Interface changes in a minibinder against a putative bacterial endonuclease

The binder covers a surface of a putative bacterial endonuclease made up of an exposed strand edge, an aromatic patch beside it, and a helical region rich in lysine and arginine. Every structure here is a prediction, and each effect on binding is a computed judgment of the modelled interface, not a measurement.

Target sequence: MKKSNVYLLTNKYNTVIYVGVTTDLVRRIYEHKTGVFRGFSYRYNCTKLVYYEEYSNMDMAIEREKQIKAGNRRRKEYLIRSTNPEWVDLAKEWLFPYV

Starting binder, 78 residues: MLSEEKIKEIAEDIIENMLSKDPDNKDIKYIGYERDGNYYQFEYQYVDDGQKFIRIFQVEDIGDDKISLRAFLDYPEN

Modelled complex:
């Protein structure tokens, strides 16, 4: 079974909250930070990782993502503050071996 | 490509099964969509505690008339 993550990104000013799911969090954050595909999150400058959860089962991650998607902005802010009250970049010191 | 009928169905489903599920989301309004390759960005407006927000859902056309919701974001509207 693949490990999966639900994660939240924000911009420099903490005004945009982006929610995604992935089976490779480190690669996905690298792609967001470098703008490799210049996709959806790039247009809104969402490169700061402020929250994530890890699951050993994709079905559980999908269920969690649905729960977060159903909620409003304030519910996501609550999740972030519960573990990361300063909204620091949780990936600030990550090493990206990708080219 | 998604047909206009399927696009309308997806837009309505997002309201019914996502945005409307949170009772604090008021005045929900579908604005429209934009296509970027196999991706469709569906834009909505809602009000939460007197503040207007924009919600955008990124939906991927994965073939065979199937879709996958890839991501979404919120930001306040000025």
């Amino acid at each position: 079974m693949k490990k999966s993550n639900v994660y939240l990104l924000t911009n420099k000013y903490n005004t945009v909250i982006y929610v995604g799911v992935t089976t490779d969090l480190v690669r996905r954050i690298y792609e967001h930070k470098t703008g490799v595909f210049r996709g959806f999150s790039y247009r809104y400058n969402c490169t700061k990782l402020v929250y994530y959860e890890e699951y050993s089962n994709m079905d559980m991650a999908i269920e969690r993502e649905k729960q977060i998607k159903a909620g409003n902005r304030r519910r996501k802010e609550y999740l972030i503050r519960s573990t990361n009250p300063e909204w620091v970049d949780l990936a600030k010191e990550w090493l990206f071996p990708y080219v | 490509m998604l047909s206009e009928e399927k696009i309308k169905e997806i837009a309505e489903d997002i309201i019914e099964n996502m945005l409307s599920k949170d009772p604090d989301n008021k005045d929900i309004k579908y604005i429209g969509y934009e296509r970027d390759g196999n991706y469709y960005q569906f834009e909505y407006q809602y009000v939460d505690d007197g503040q207007k927000f924009i919600r955008i859902f990124q939906v991927e056309d994965i073939g065979d008339d199937k879709i996958s919701l890839r991501a979404f974001l919120d930001y306040p509207e000025n």

All changes are in the binder. Each mutant is made from and compared with the parent, meaning the best design so far.

The mutant with Lys21→Asp, Asp22→Ala and Tyr75→Phe ranks lower than the starting design. In the parent, Lys21 grazes target Ala70, loop residue Asp22 forms a salt bridge with target Arg75 and a hydrogen bond to the target Asn72 backbone, and Tyr75 rests against target Val16 and Tyr44. The mutant cannot be placed reliably, but losing the Asp22 carboxylate is a plausible cost.

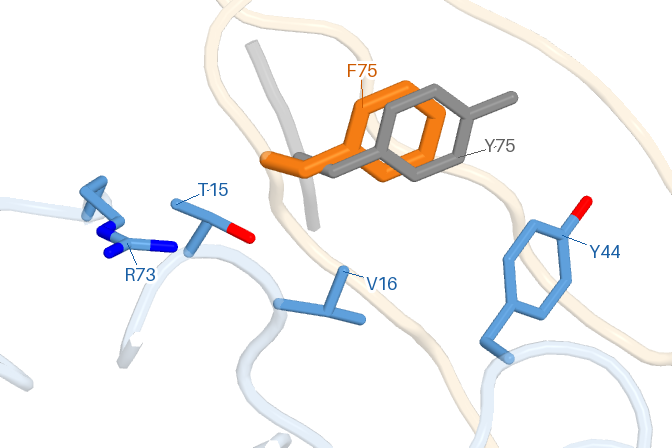
Tyr75→Phe near target Val16 and Tyr44, with the old side chain gray, the new one orange and target residues blue. Each close-up shows one of several predicted models, with close polar atoms joined by dashes; the text counts only contacts that most of the models share.

Leu69→Tyr with Pro76→Asp is predicted to destabilize the complex. Both lie in the binder's fourth strand, where Leu69 leans on target Lys69 and Pro76 only brushes target Thr15 and Arg73. The mutant's binding mode is uncertain, so the effects of added bulk and added charge cannot be separated.

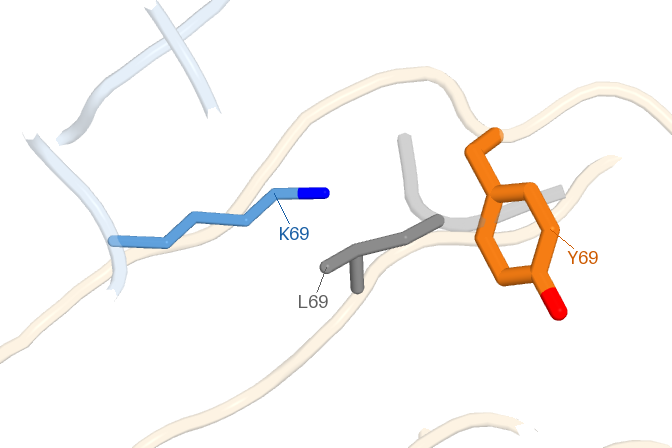
Leu69→Tyr beside target Lys69.

For Arg55→Lys with Asp74→Ser, the predicted effect is negative. The parent's Arg55, in the third strand, hydrogen-bonds to the backbone of target Lys69 and Gly71, while Asp74 pairs with target Lys76. No dependable complex emerges, but serine cannot keep that salt bridge, and lysine has fewer hydrogen-bond donors than arginine.

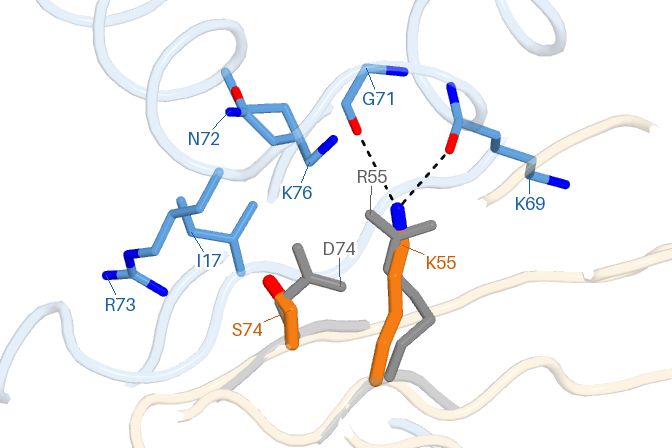
Asp74→Ser and Arg55→Lys with target Ile17, Lys69, Gly71 and Lys76.

Leu73→Tyr with Pro76→Asn reduces predicted binding. Leu73 nestles among target Val16, Tyr18, Phe40 and Tyr44, whereas Pro76 is peripheral. A larger ring with a polar tip may fit this hydrophobic patch poorly, although the mutant's geometry is unresolved.

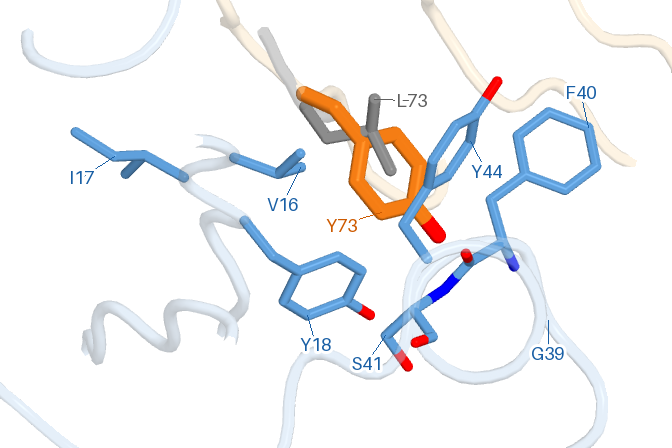
Leu73→Tyr among target Val16, Tyr18, Phe40 and Tyr44.

Phe72→Leu with Asp74→Glu is predicted to stabilize the complex, and this mutant becomes the parent. Both positions keep their backbone hydrogen bonds to the target strand, at Val19 and Ile17 respectively. Leu72 still touches target Val19 and Lys69 but gives up Ile68 and Lys76. Glu74 retains the salt bridge to target Lys76, now lies along that residue and Arg73, and adds a backbone hydrogen bond to Arg73. The longer acid may use room left by the ring, though neither change is tested alone.

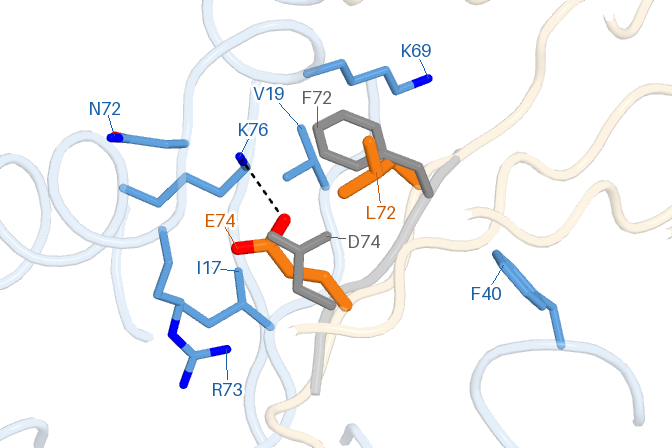
Asp74→Glu and Phe72→Leu with target Ile17, Val19, Lys69, Arg73 and Lys76.

Asp48→Arg with Phe53→Val is predicted to be severely damaging. Asp48, in the second strand, hydrogen-bonds to target Asn72 and forms a salt bridge with Arg74, while Phe53 lies against target Arg73. The mutant has no trustworthy placement, but it probably brings positive charge to a basic surface while shrinking a packing side chain.

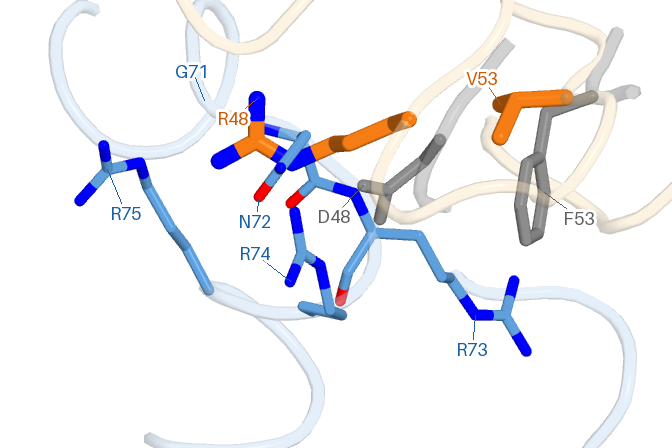
Asp48→Arg and Phe53→Val laid onto the parent's pose, near target Asn72, Arg73 and Arg74.

With Glu34→Met and Arg55→Glu, predicted binding is essentially unchanged, and the parent is kept. Met34 loses the first strand's salt bridge to target Arg43. Glu55 gives up a hydrogen bond to the target Gly71 backbone but turns a like-charge approach to target Lys76 into a salt bridge. These gains and losses may cancel.

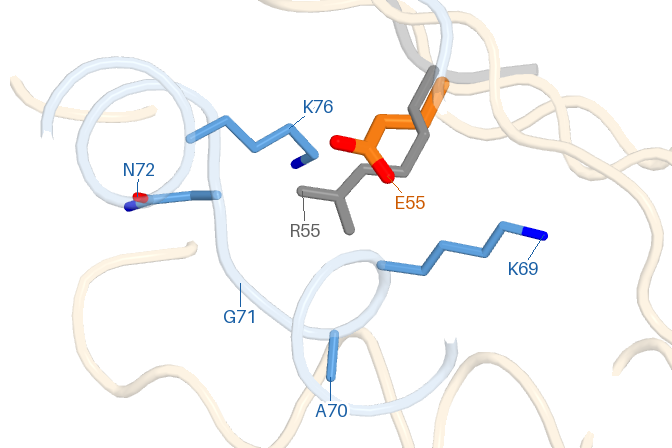
Arg55→Glu near target Gly71 and Lys76.

The combination of Arg70→Trp, Leu72→Met and Glu74→Ile ranks far lower. Arg70 makes only glancing contact in the parent, whereas Leu72 and Glu74 pair with the target strand. The new contacts cannot be established, but isoleucine has no charge to offer target Lys76, which may contribute.

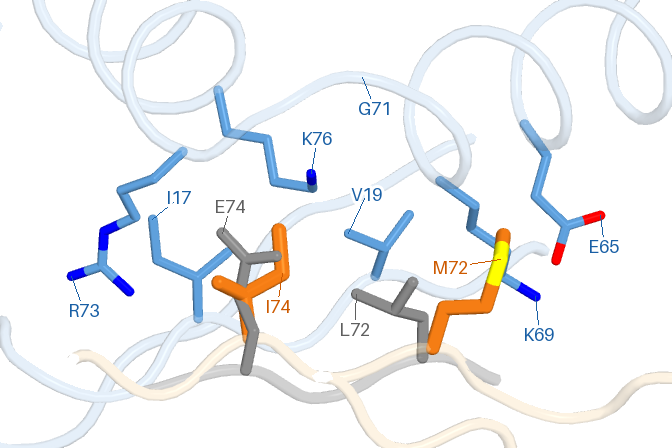
Leu72→Met and Glu74→Ile laid onto the parent's pose, near target Ile17, Val19 and Lys76.

Together, Asp48→Tyr, Phe53→Leu and Leu72→Ala have a strongly negative predicted effect. Tyr48 still meets target Asn72 and Arg74, but without the aspartate's hydrogen bonds or salt bridge. Leu53 loses steady contact with target Arg73. Ala72 keeps its backbone bond to target Val19 but no longer packs against it. Any of these losses could matter.

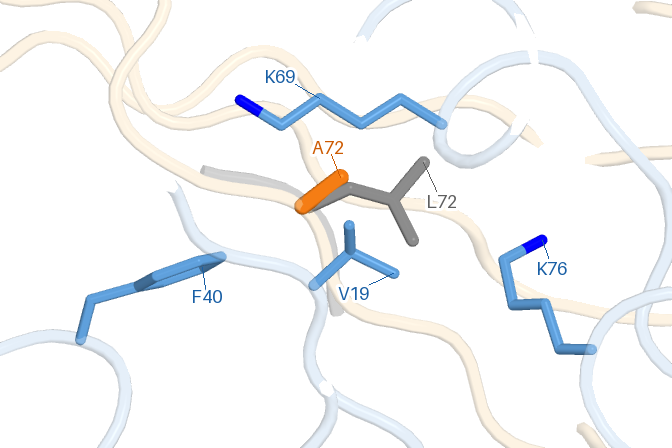
Leu72→Ala beside target Val19 and Lys69.

Tyr39→Lys, Asp48→Phe and Glu74→Ala are predicted to destabilize the complex greatly. Tyr39 has no lasting contact with the target, so the likelier cause is removal of the acids facing target Arg74 and Lys76. The modelled arrangement is too uncertain to confirm this.

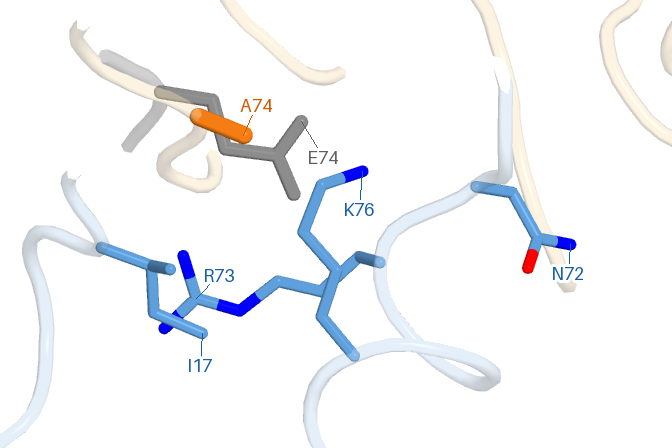
Glu74→Ala laid onto the parent's pose, near target Ile17, Arg73 and Lys76.

With Tyr46→Phe and Asp48→Lys, predicted binding is sharply reduced. The parent's Tyr46 touches target Asn72 and hydrogen-bonds to the Arg73 backbone. Phenylalanine lacks its hydroxyl, and Lys48 reverses the charge facing target Arg74. Repulsion is a reasonable inference, though no convincing complex is obtained.

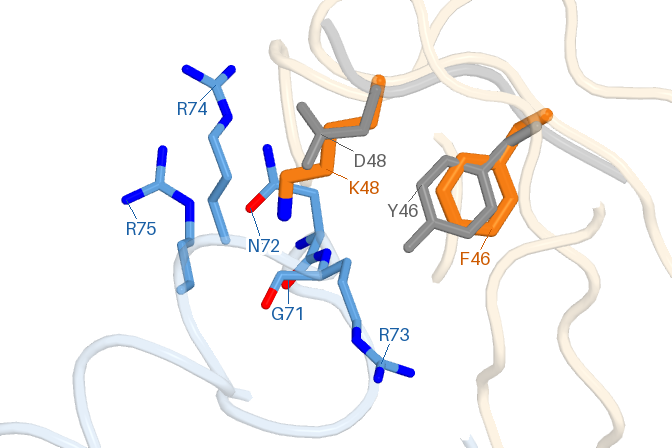
Asp48→Lys and Tyr46→Phe laid onto the parent's pose, near target Asn72, Arg73 and Arg74.

Asn25→Gln with Arg55→Ala is predicted to be advantageous, and both changes are carried forward. The longer loop residue Gln25 keeps the hydrogen bond to the target Ala70 backbone and also reaches Asn72. Ala55 makes no steady contact, shedding both a hydrogen bond to target Gly71 and a positive charge near Lys76. Elsewhere, binder Met18 settles against target Lys69 and binder Asp22 against target Gly71 and Asn72, perhaps outweighing contacts lost by binder Asp48 and Glu74.

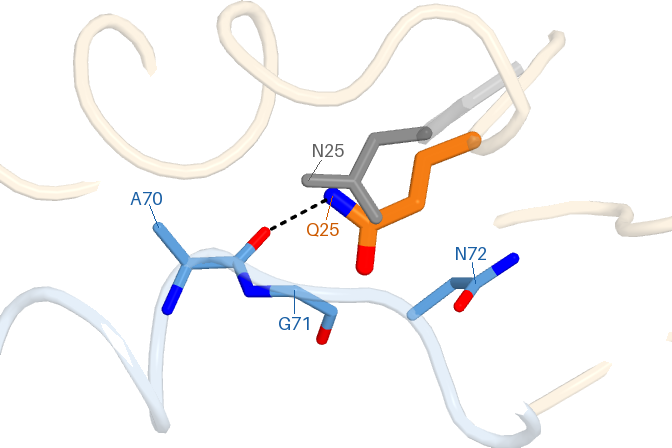
Asn25→Gln beside target Ala70, Gly71 and Asn72.

The mutant carrying Gln41→Asp, Tyr46→Ser and Ala55→Arg ranks higher and becomes the parent. Asp41, in the second strand, trades contact with target Phe40 for a salt bridge to Arg43. Ser46 drops the hydrogen bond to the target Arg73 backbone, but binder Asp48 gains one there, and binder Asp49 pairs with target Arg74. Arg55 again sits near target Lys76, and binder Gln25 loses its contacts. The new salt bridges may explain the gain, but no change is isolated.

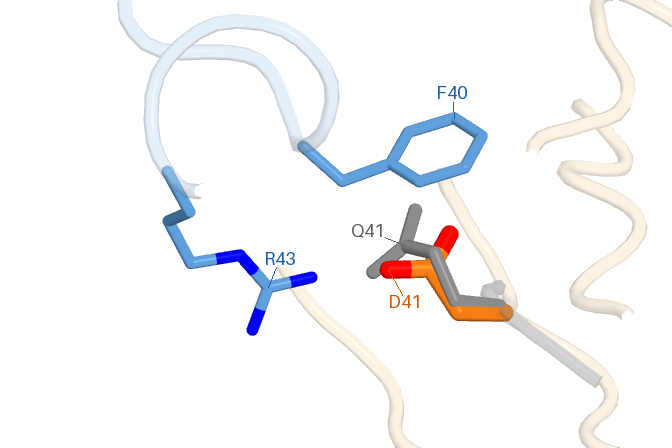
Gln41→Asp with target Phe40 and Arg43.

For Phe53→Tyr with Leu72→Lys, the predicted effect is strongly negative. In the parent, Phe53 meets target Arg73 and Leu72 meets target Val19 and Lys69. Lysine would put a positive charge beside a nonpolar side chain and another lysine, a likely mismatch, although the mutant's position on the target is undetermined.

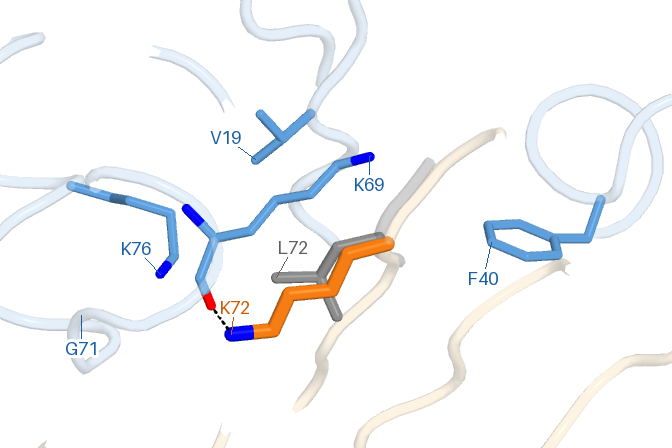
Leu72→Lys near target Val19, Lys69 and Lys76.

Asp49→Ala with Leu72→Ala greatly reduces predicted binding. Loop residue 49 loses its salt bridge to target Arg74, and Ala72 again keeps the backbone bond to target Val19 without the side-chain contact. Binder Asp22 also loses its packing. Strand pairing alone appears unable to make up for these losses.

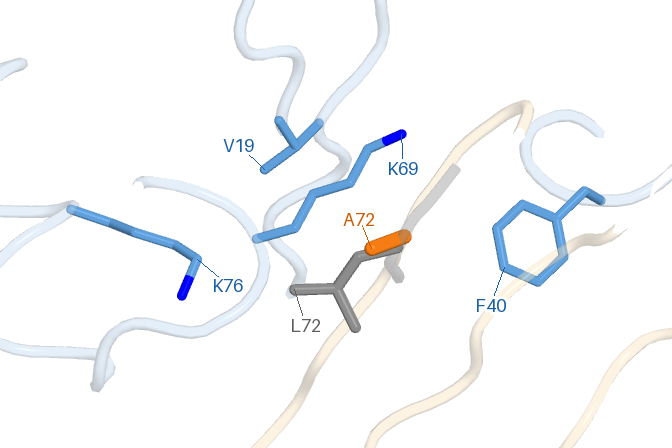
Leu72→Ala with target Val19, Phe40 and Lys69.

Ala71→Glu, Leu72→His and Glu74→Ser are together predicted to be highly damaging. The small Ala71 tucks against target Tyr18 and Phe40, where a carboxylate would probably be crowded and poorly solvated. Histidine adds polarity beside target Val19, and serine removes the charge paired with target Arg73 and Lys76. This reasoning rests on the parent, since the mutant does not dock reliably.

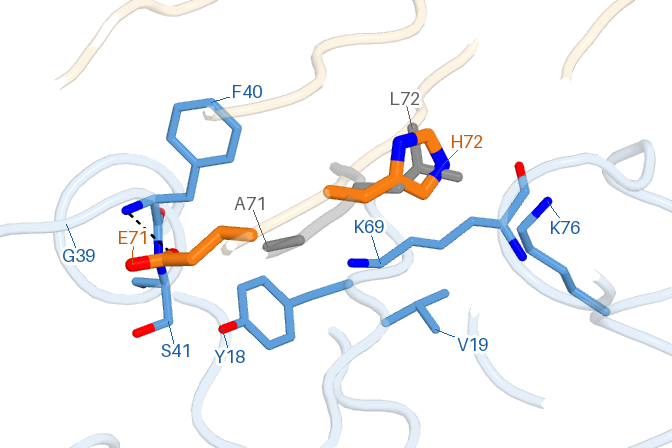
Leu72→His and Ala71→Glu near target Tyr18, Val19 and Phe40.

The mutant with Arg55→Phe, Leu72→Val and Glu74→Asp ranks far lower. Phe55 touches target Asn72, Val72 keeps the same partners as leucine, and Asp74 retains its strand pairing and salt bridges. These local contacts do not explain the result. Binder Asp22 does lose its hold on target Gly71 and Asn72, which may contribute.

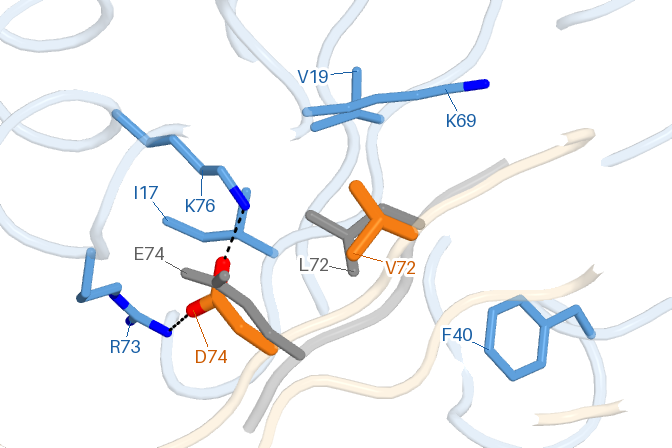
Glu74→Asp and Leu72→Val with target Ile17, Val19, Arg73 and Lys76.

The best design overall carries Asn25→Gln, Gln41→Asp, Tyr46→Ser, Phe72→Leu and Asp74→Glu, with position 55 restored to arginine. It ranks far higher than the start, and its interface is predicted with confidence.

Final binder: MLSEEKIKEIAEDIIENMLSKDPDQKDIKYIGYERDGNYYDFEYQSVDDGQKFIRIFQVEDIGDDKISLRALLEYPEN

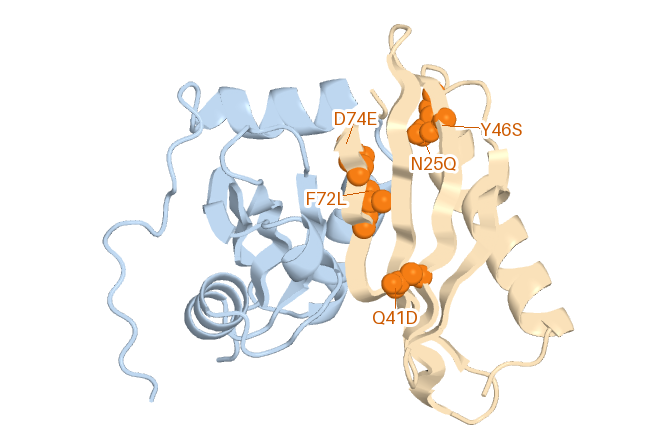
The final complex, with the target pale blue, the binder pale orange and side chains that differ from the start as orange spheres.

The predictions favor a binder that pairs its fourth strand with target Val19 and Ile17 through the backbone of positions 72 and 74, with leucine and glutamate the best combination tried there. In the best model, nonpolar and aromatic side chains cover the patch of target Val16, Tyr18, Phe40 and Tyr44: a small Ala71, along with Ile56, Leu73 and Tyr75. Binder Phe53 lies against target Arg73.

Around this core, the predictions favor acids facing the target's basic surface: binder Asp22 and Asp24 at target Arg75, Asp48 and Asp49 at target Asn72 to Arg74, Glu74 at target Arg73 and Lys76, and Asp41 at target Arg43. Binder position 55 shows no consistent preference, and Tyr46 can be dispensable. The predictions disfavor replacing Asp48, removing the acid at 22, 49 or 74, making position 72 smaller than leucine or polar, and enlarging 71 or 73. Because every mutant combines changes, each of these single-position preferences remains an inference.